# Designing a minibinder against hydrogenase maturation factor HypA

The surface this binder covers on HypA, a hydrogenase maturation factor from Alphaproteobacteria, is the exposed edge of a β-strand, together with the end of a neighbouring helix and the loop after it. Greasy side chains lie here among charged ones. All structures and effects on binding below come from computation, and none has been measured.

Target sequence: MHELTICANLIELLDGERRRRGFRTVKRLRLEIGRFSCLDPEALRFAFEISSRDTFLHAAALEIERPPGRATCLDCGAAVEVESRLDACPHCGGVRLDPTGGDRMRLIEMEVR

Starting binder, 78 residues: MRYILEIEYDGKIYRYELTGDFDPANARDDALRELIRSILADYGYTEDDADIIYPFDSDVLFAYRVGDLTIRIIRVDQ

Predicted starting complex, target first:
């Protein structure tokens, strides 16, 4: 499951941050997963719970934000925001949306002790 | 490189140029912690009351937050 691989890499990155900054535990970790991302937030949350169990992240609350997918409508030319690649253009109802953003996972911040 | 100490309390924001013999990027630098402790005490808080926030990809290096009080260290590129 590639969510487990993502979580392993995330924990390694955050462990590097822990050593560099000198904190002991993470209270809260905030991510964004764009609406056009192929990542399933609930699958990632489950993978994180499993992967973090025996680490300094074991008690961390995982917060996931879902920024909208961004696209250009090829029917009317408008720049639009939608929740799904299957949505129609909110301006004209056209179905030809050319994605321009909202497809990434990013770390936003962590709250530590 | 210059650093700003920003204090946000009850919707009001105060900014000061941060000077001194400390590592401004290290939230646990001894001199910086003493300054932050002093600020927290002015608002009735201890260091143990506050959480440390590390944003990613931001000019805010870190923040201490408790209640309505947020103390930020901000890098200003000259």

The binder's third strand pairs with the target's edge through backbone hydrogen bonds: binder Ile52 to target Val112, Tyr54 to Met110, and Phe56, just past the strand, to Ile108. Every change is made in the binder, and each variant is compared with the baseline, the best design so far.

## Ala50Arg, Asp51Gln and Tyr54Asn

Does this variant outperform the baseline at binding?

Prediction: No, it underperforms by a wide margin.

No reliable complex emerges. In the baseline, Asp51 forms salt bridges with target Lys27 and Arg113, and Tyr54 covers target Arg21, Phe23, Met110 and Val112. Small, polar asparagine may suit that largely greasy patch poorly, while Arg50 could repel target Arg113.

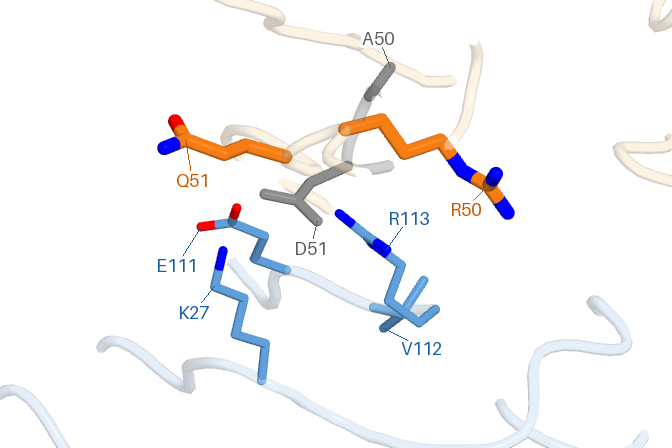
Asp51Gln and Ala50Arg, laid onto the baseline pose near target Lys27, Glu111 and Arg113, with old side chains gray, new ones orange and target residues blue. Each close-up shows one of several predicted models, with close polar atoms joined by dashes; only those that persist from model to model count as bonds in the text.

## Asp51Glu and Leu61Val

How would you describe the impact of this pair on binding?

Prediction: Negligible, most likely.

Glu51 keeps the negative charge but loses both salt bridges, and still lies against the like-charged target Glu111. Val61, in the fourth strand, gains a backbone hydrogen bond to target Arg21, while binder Asp48 loses one to target Arg113. These effects may cancel.

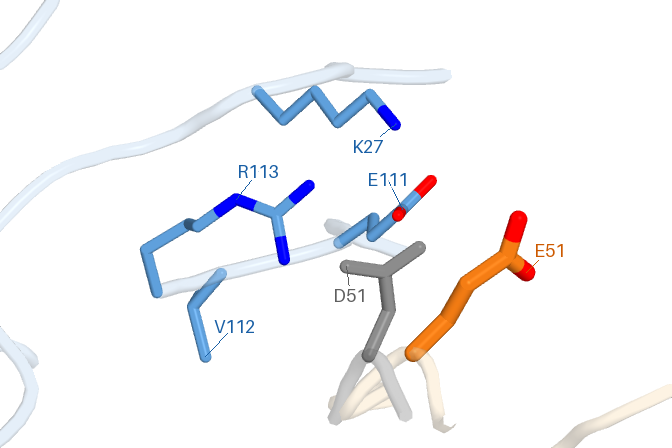
Asp51Glu beside target Lys27, Glu111 and Arg113.

## Asn26Phe, Ile52Tyr and Ile53Leu

Where does this variant land relative to the baseline?

Prediction: Far below it.

The binder finds no convincing position. Loop residue Asn26 has no lasting contact to lose, but Ile52 rests on target Val112, and Ile53 on target Glu109 and Glu111. Replacing both strand-friendly, β-branched residues, one with a bulky ring, may upset the pairing.

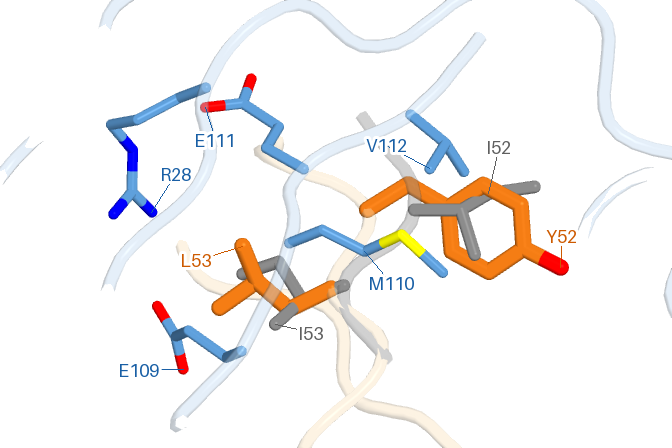
Ile53Leu and Ile52Tyr along target Glu109 to Val112.

## Ile53His, Tyr54Phe and Arg65Lys

Do these changes strengthen the binder's hold on the target?

Prediction: No, binding gets weaker.

His53 adds a hydrogen bond to target Glu109, Phe54 keeps the tyrosine's contacts, and Lys65 leaves the like-charged target Arg28 that Arg65 lies near. All of this looks harmless or helpful, so the contacts do not explain the decline.

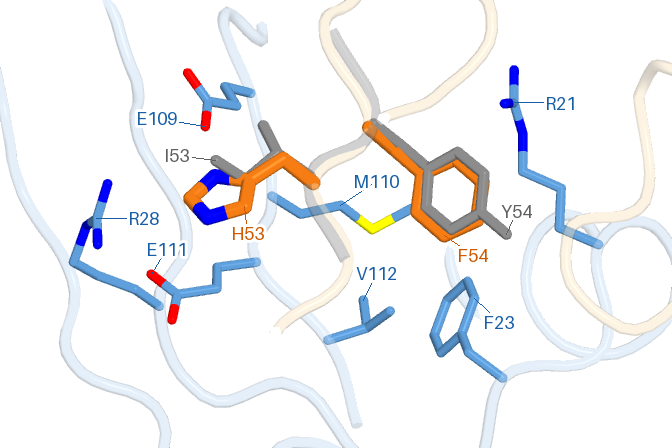
Tyr54Phe and Ile53His with target Arg21, Phe23, Glu109 and Met110.

## Ile53Asp, Pro55Ile and Phe56Glu

Does this variant bind better than the baseline?

Prediction: No, it does much worse.

The modelled docking becomes unreliable. Phe56 normally lies across target Leu107 to Met110, a mostly hydrophobic stretch ill suited to glutamate. Asp53 would also put negative charge beside target Glu109 and Glu111. Either could be costly, and Pro55, which only grazes the target, changes too.

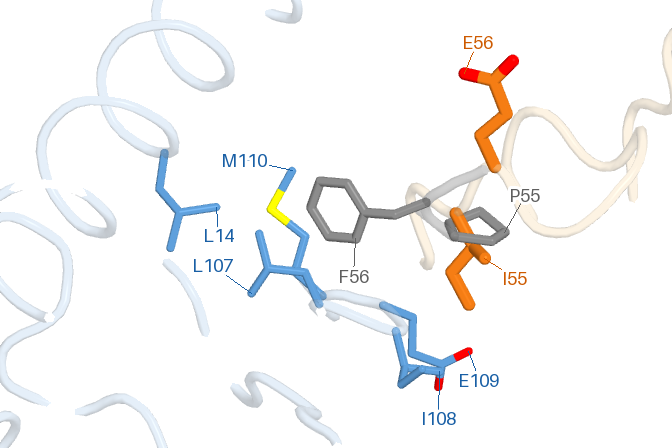
Phe56Glu and Pro55Ile, laid onto the baseline pose near target Leu14 and Leu107 to Met110.

## Arg28Gln and Ile53Gly

What impact does this pair have on binding?

Prediction: Probably next to none.

Binder loop residue 28 gives up its hydrogen bond to the backbone of target Gly22, and Gly53 only skims the glutamates that isoleucine leans on. Binder Ile52 also loses its side-chain contact with target Val112. A new salt bridge from binder Arg65 to target Glu109 may compensate.

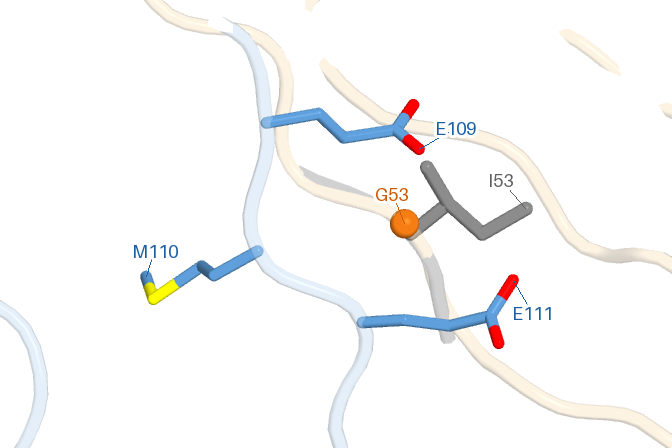
Ile53Gly opposite target Glu109, Met110 and Glu111.

## Arg28Ile, Asp57Glu and Leu61Phe

Where does this variant stand against the baseline?

Prediction: Below it.

The longer Glu57 reaches target Arg106 for a salt bridge, while Phe61 only brushes target Arg21, as leucine does. Ile28 cannot hydrogen-bond to target Gly22, but the previous variant loses that bond without a net cost, so the cause is unclear.

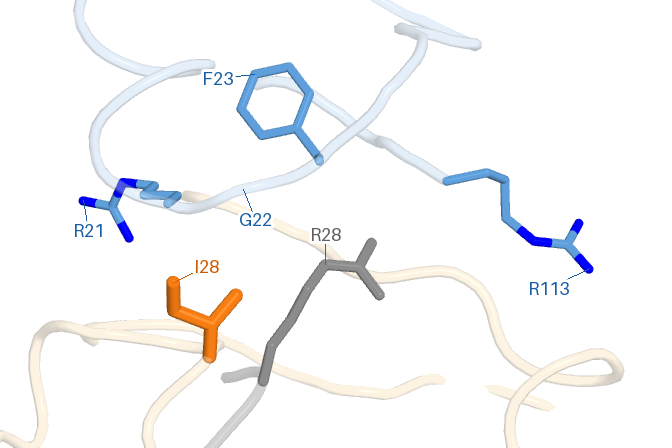
Arg28Ile near target Arg21, Gly22 and Phe23.

## Asp51Gln, Pro55Lys and Leu61Ile

Do these changes tighten the binder's grip?

Prediction: No, binding stays roughly where it was.

Neutral Gln51 trades its salt bridges for a hydrogen bond to target Glu111. Lys55 pairs with target Glu109 but approaches the positive target Arg30, and binder Asp57 pairs with target Arg106. Ile61 remains peripheral. The polar contacts seem rearranged without net gain.

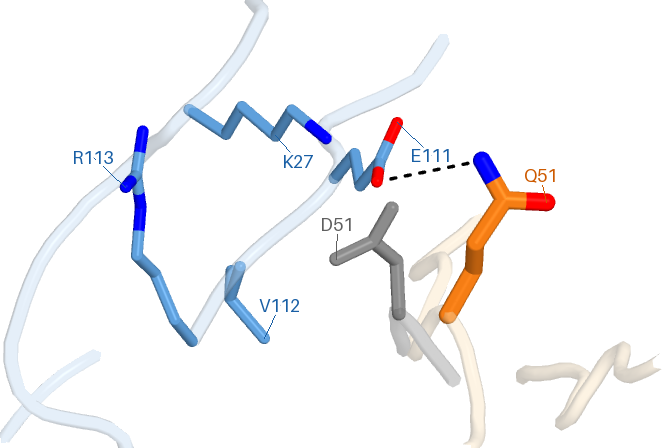
Asp51Gln beside target Lys27, Glu111 and Arg113.

## Ile7Val, Ala25Glu and Tyr54Phe

Does this variant outperform the baseline?

Prediction: No, it underperforms.

Neither Val7, in the first strand, nor Glu25, in a loop, holds a steady target contact. Phe54 again keeps the tyrosine's partners, while binder Arg28 nears the like-charged target Arg24. Both Phe54 variants fall behind, casting suspicion on it, though its contacts offer no reason.

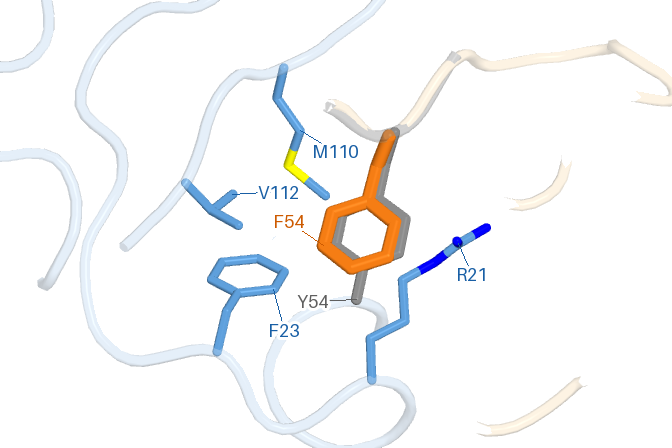
Tyr54Phe against target Arg21, Phe23, Met110 and Val112.

## Arg28Asp, Ile53His and Pro55Ile

How would you describe the effect on binding?

Prediction: Strongly negative, most likely.

No dependable binding arrangement appears. Asp28 reverses the charge of the residue that bonds to target Gly22, and two changes alter the pairing strand. Both Pro55Ile variants fail to dock convincingly, so isoleucine may fit badly there, but it is never tested alone.

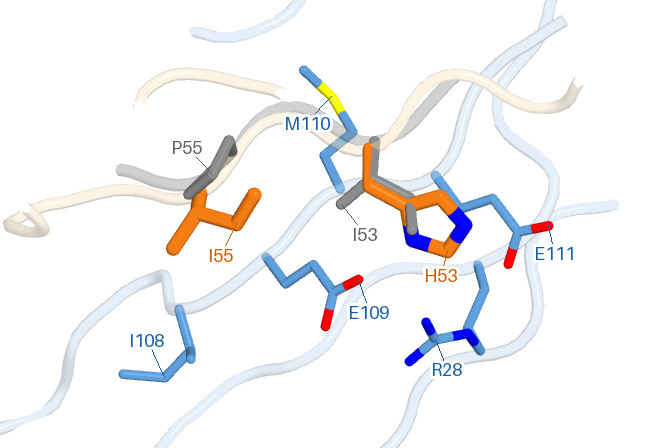
Ile53His and Pro55Ile near target Ile108 to Glu111.

## Arg28Glu and Phe56Leu

Where does this pair land relative to the baseline?

Prediction: Below it.

Glu28 drops the bond to target Gly22. Leu56 keeps its backbone bond and still touches target Leu107 and Met110, but no longer covers target Ile108 and Glu109. The smaller side chain may underfill the site, despite a new salt bridge from binder Asp57 to target Arg106.

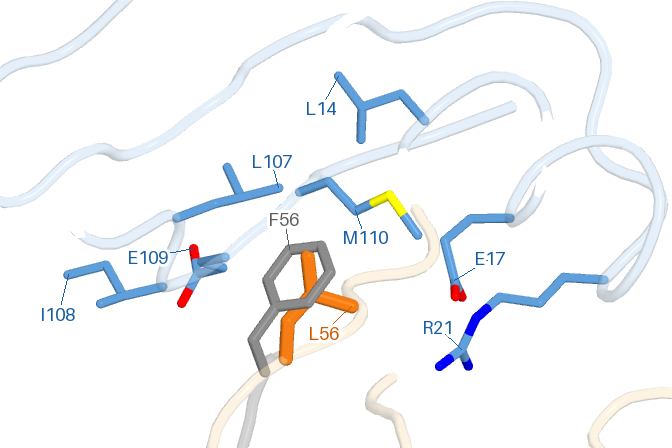
Phe56Leu among target Leu14, Leu107, Ile108 and Met110.

## Ala25Tyr and Ala50Asn

Does this pair strengthen binding?

Prediction: No, it stays about the same.

Tyr25 lies against Arg20 and Arg21 on the target helix, where alanine makes only a glancing contact. Asn50 drifts from target Arg113, and binder Asp48 loses its backbone bond there. A gain on one flank may offset a loss on the other.

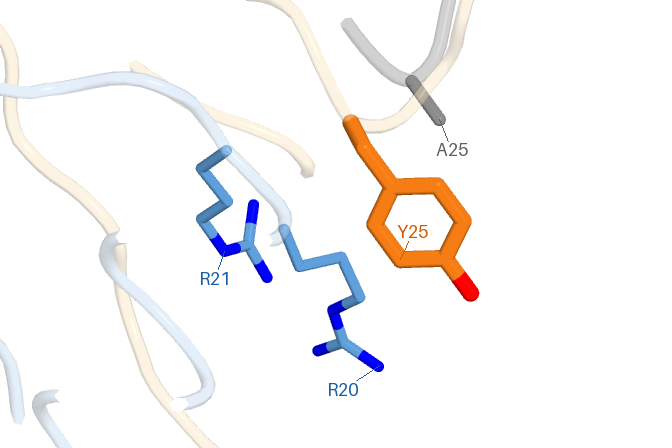
Ala25Tyr beside target Arg20 and Arg21.

## Ala25Glu, Ala27Gln and Tyr54Val

Does this variant outperform the baseline?

Prediction: Yes, by a wide margin.

Val54 keeps the backbone bond and nestles against target Met110 and Val112, releasing target Arg21 and Phe23. Glu25 now forms a salt bridge with target Arg20, and binder Gln27 and Leu61 make backbone bonds to target Arg21. Binder Asp51 loses both salt bridges, and Asp48 its bond.

Glu25 makes no such bridge alongside Phe54, so removing the ring may let the loop settle against the helix, although no change is isolated. All three are carried forward as the new baseline.

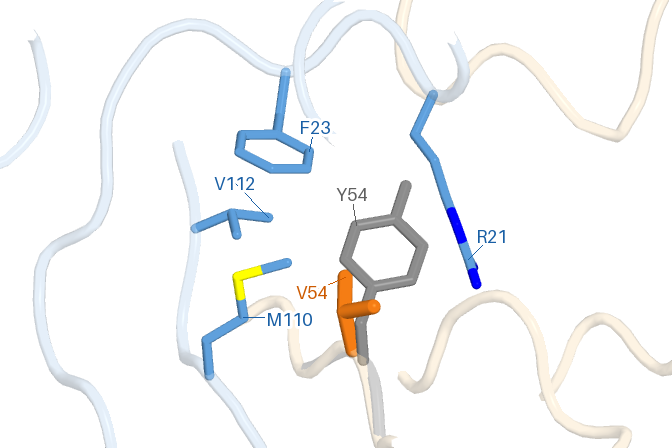
Tyr54Val with target Arg21, Phe23, Met110 and Val112.

## Phe56Tyr and Phe62Tyr

What is the impact of this pair on binding?

Prediction: Very likely a large loss.

In this baseline, Phe56 also reaches target Leu14 and Leu29. Tyr56 keeps the backbone bond, but its ring settles only against target Leu13 and Leu107, perhaps because a hydroxyl is unwelcome in the greasy pocket. In the fourth strand, Tyr62 loosens the phenylalanine's contact with target Arg21.

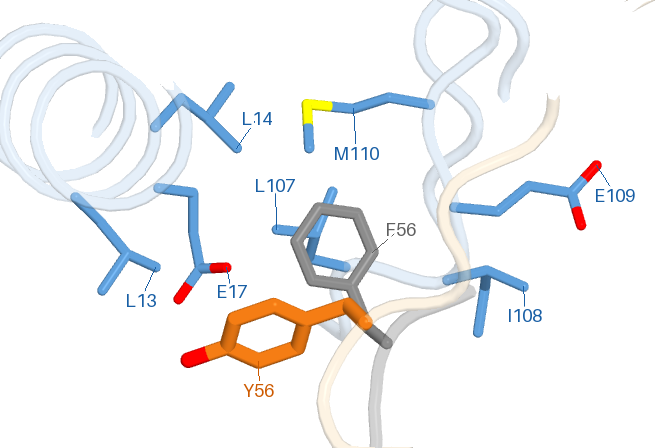
Phe56Tyr among target Leu13, Leu14, Leu107 and Met110.

## Asp51Glu and Leu61Val on the new baseline

Where does this pair land now?

Prediction: Above the baseline.

Position 51 still lies against target Glu111, and position 61 keeps its backbone bond to target Arg21, so the contacts leave the gain unexplained. Unlike before, Asp51 has no salt bridges to forfeit, which may account for the different result. Both changes join the baseline.

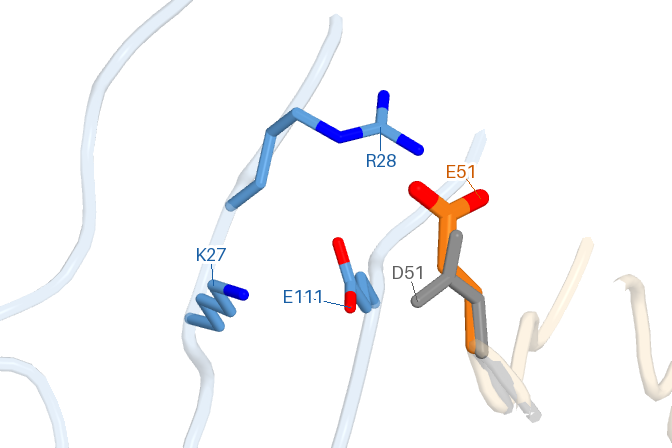
Asp51Glu near target Lys27, Arg28 and Glu111.

## Asn26Ser, Gln27Ser and Arg28Ala

Do these changes strengthen the binder's hold?

Prediction: No, binding hardly moves.

Ser26 stays marginal, and Ser27 keeps the backbone bond to target Arg21 while adding one through its side chain. Ala28 still touches target Gly22 but gives up both contact and charge repulsion with target Arg24. Long side chains seem dispensable at these positions.

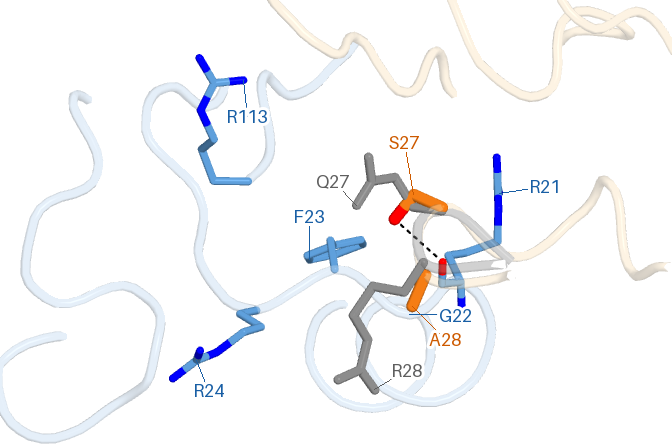
Gln27Ser and Arg28Ala near target Arg21, Gly22 and Arg24.

## Ile39Ala, Ile52Val and Phe62Tyr

Does this variant bind better than the baseline?

Prediction: Yes, it outperforms it.

Position 39, in the binder's helix, stays clear of the target. Val52 keeps its bond and contact with target Val112, and Tyr62 rests on target Arg21, which binder Val54 now reaches too. Slimming position 52 may allow a closer fit, but the credit cannot be divided. All three changes are kept.

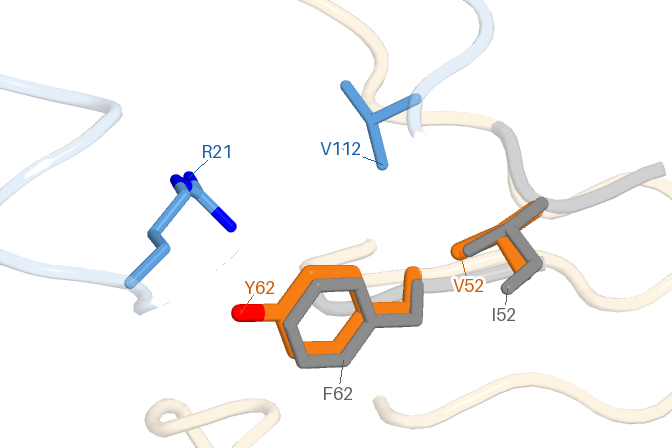
Ile52Val and Phe62Tyr with target Val112 and Arg21.

## Phe56Tyr, Val61Leu and Arg65Gly

How would you describe their impact on binding?

Prediction: Strongly negative, most likely.

Tyr56 hydrogen-bonds to target Glu17 but loses touch with target Leu14 and Leu29. Leu61 keeps the backbone bond to target Arg21, and Gly65 gives up a faint contact with target Glu109. Both Tyr56 variants lose the two leucines and fall sharply, suggesting that the hydroxyl keeps the ring from seating.

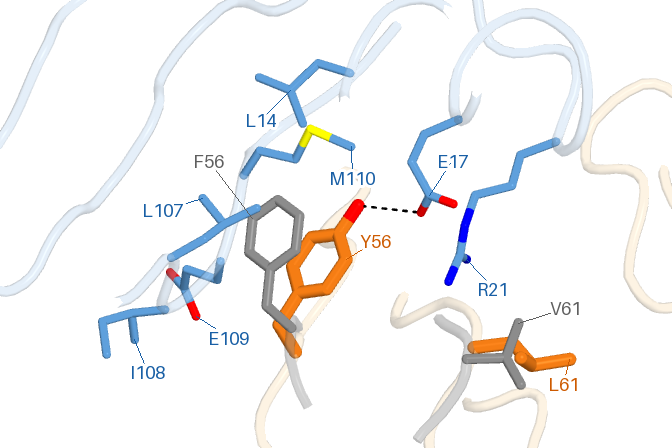
Phe56Tyr and Val61Leu with target Leu14, Glu17, Arg21 and Leu107.

## The resulting design

The best design carries Ala25Glu, Ala27Gln, Ile39Ala, Asp51Glu, Ile52Val, Tyr54Val, Leu61Val and Phe62Tyr. Its interface is confidently modelled, and it is predicted to bind far better than the start.

Final sequence: MRYILEIEYDGKIYRYELTGDFDPENQRDDALRELIRSALADYGYTEDDAEVIVPFDSDVVYAYRVGDLTIRIIRVDQ

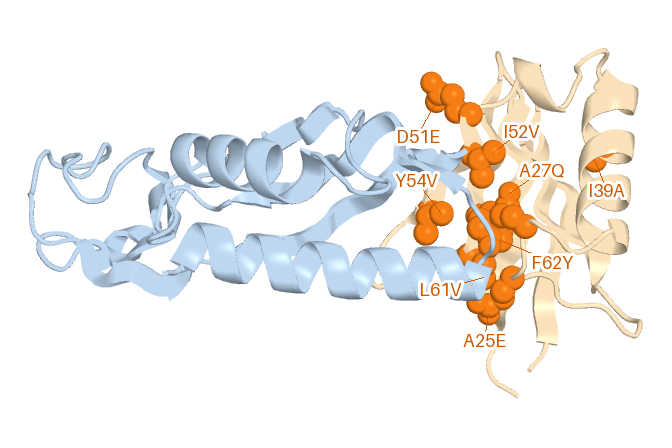
The whole final complex, with the target pale blue, the binder pale orange and side chains that differ from the start as orange spheres.

## What this target wants

The predictions favor an intact strand pairing, with binder positions 52, 54 and 56 bonded to the backbone of target Val112, Met110 and Ile108. They favor compact, β-branched valines at 52 and 54, and phenylalanine at 56, reaching target Leu14 and Leu29. At the target helix, they favor an acid at binder position 25 facing Arg20, backbone bonds from 27 and 61 to Arg21, and an aromatic ring at 62 against that same arginine.

Binder positions 26 to 28 accept small side chains, and salt bridges from 51 appear optional. The predictions argue against tyrosine, leucine or glutamate at 56, asparagine or phenylalanine at 54, tyrosine at 52, aspartate or histidine at 53, and isoleucine at 55, though each appears only alongside other changes.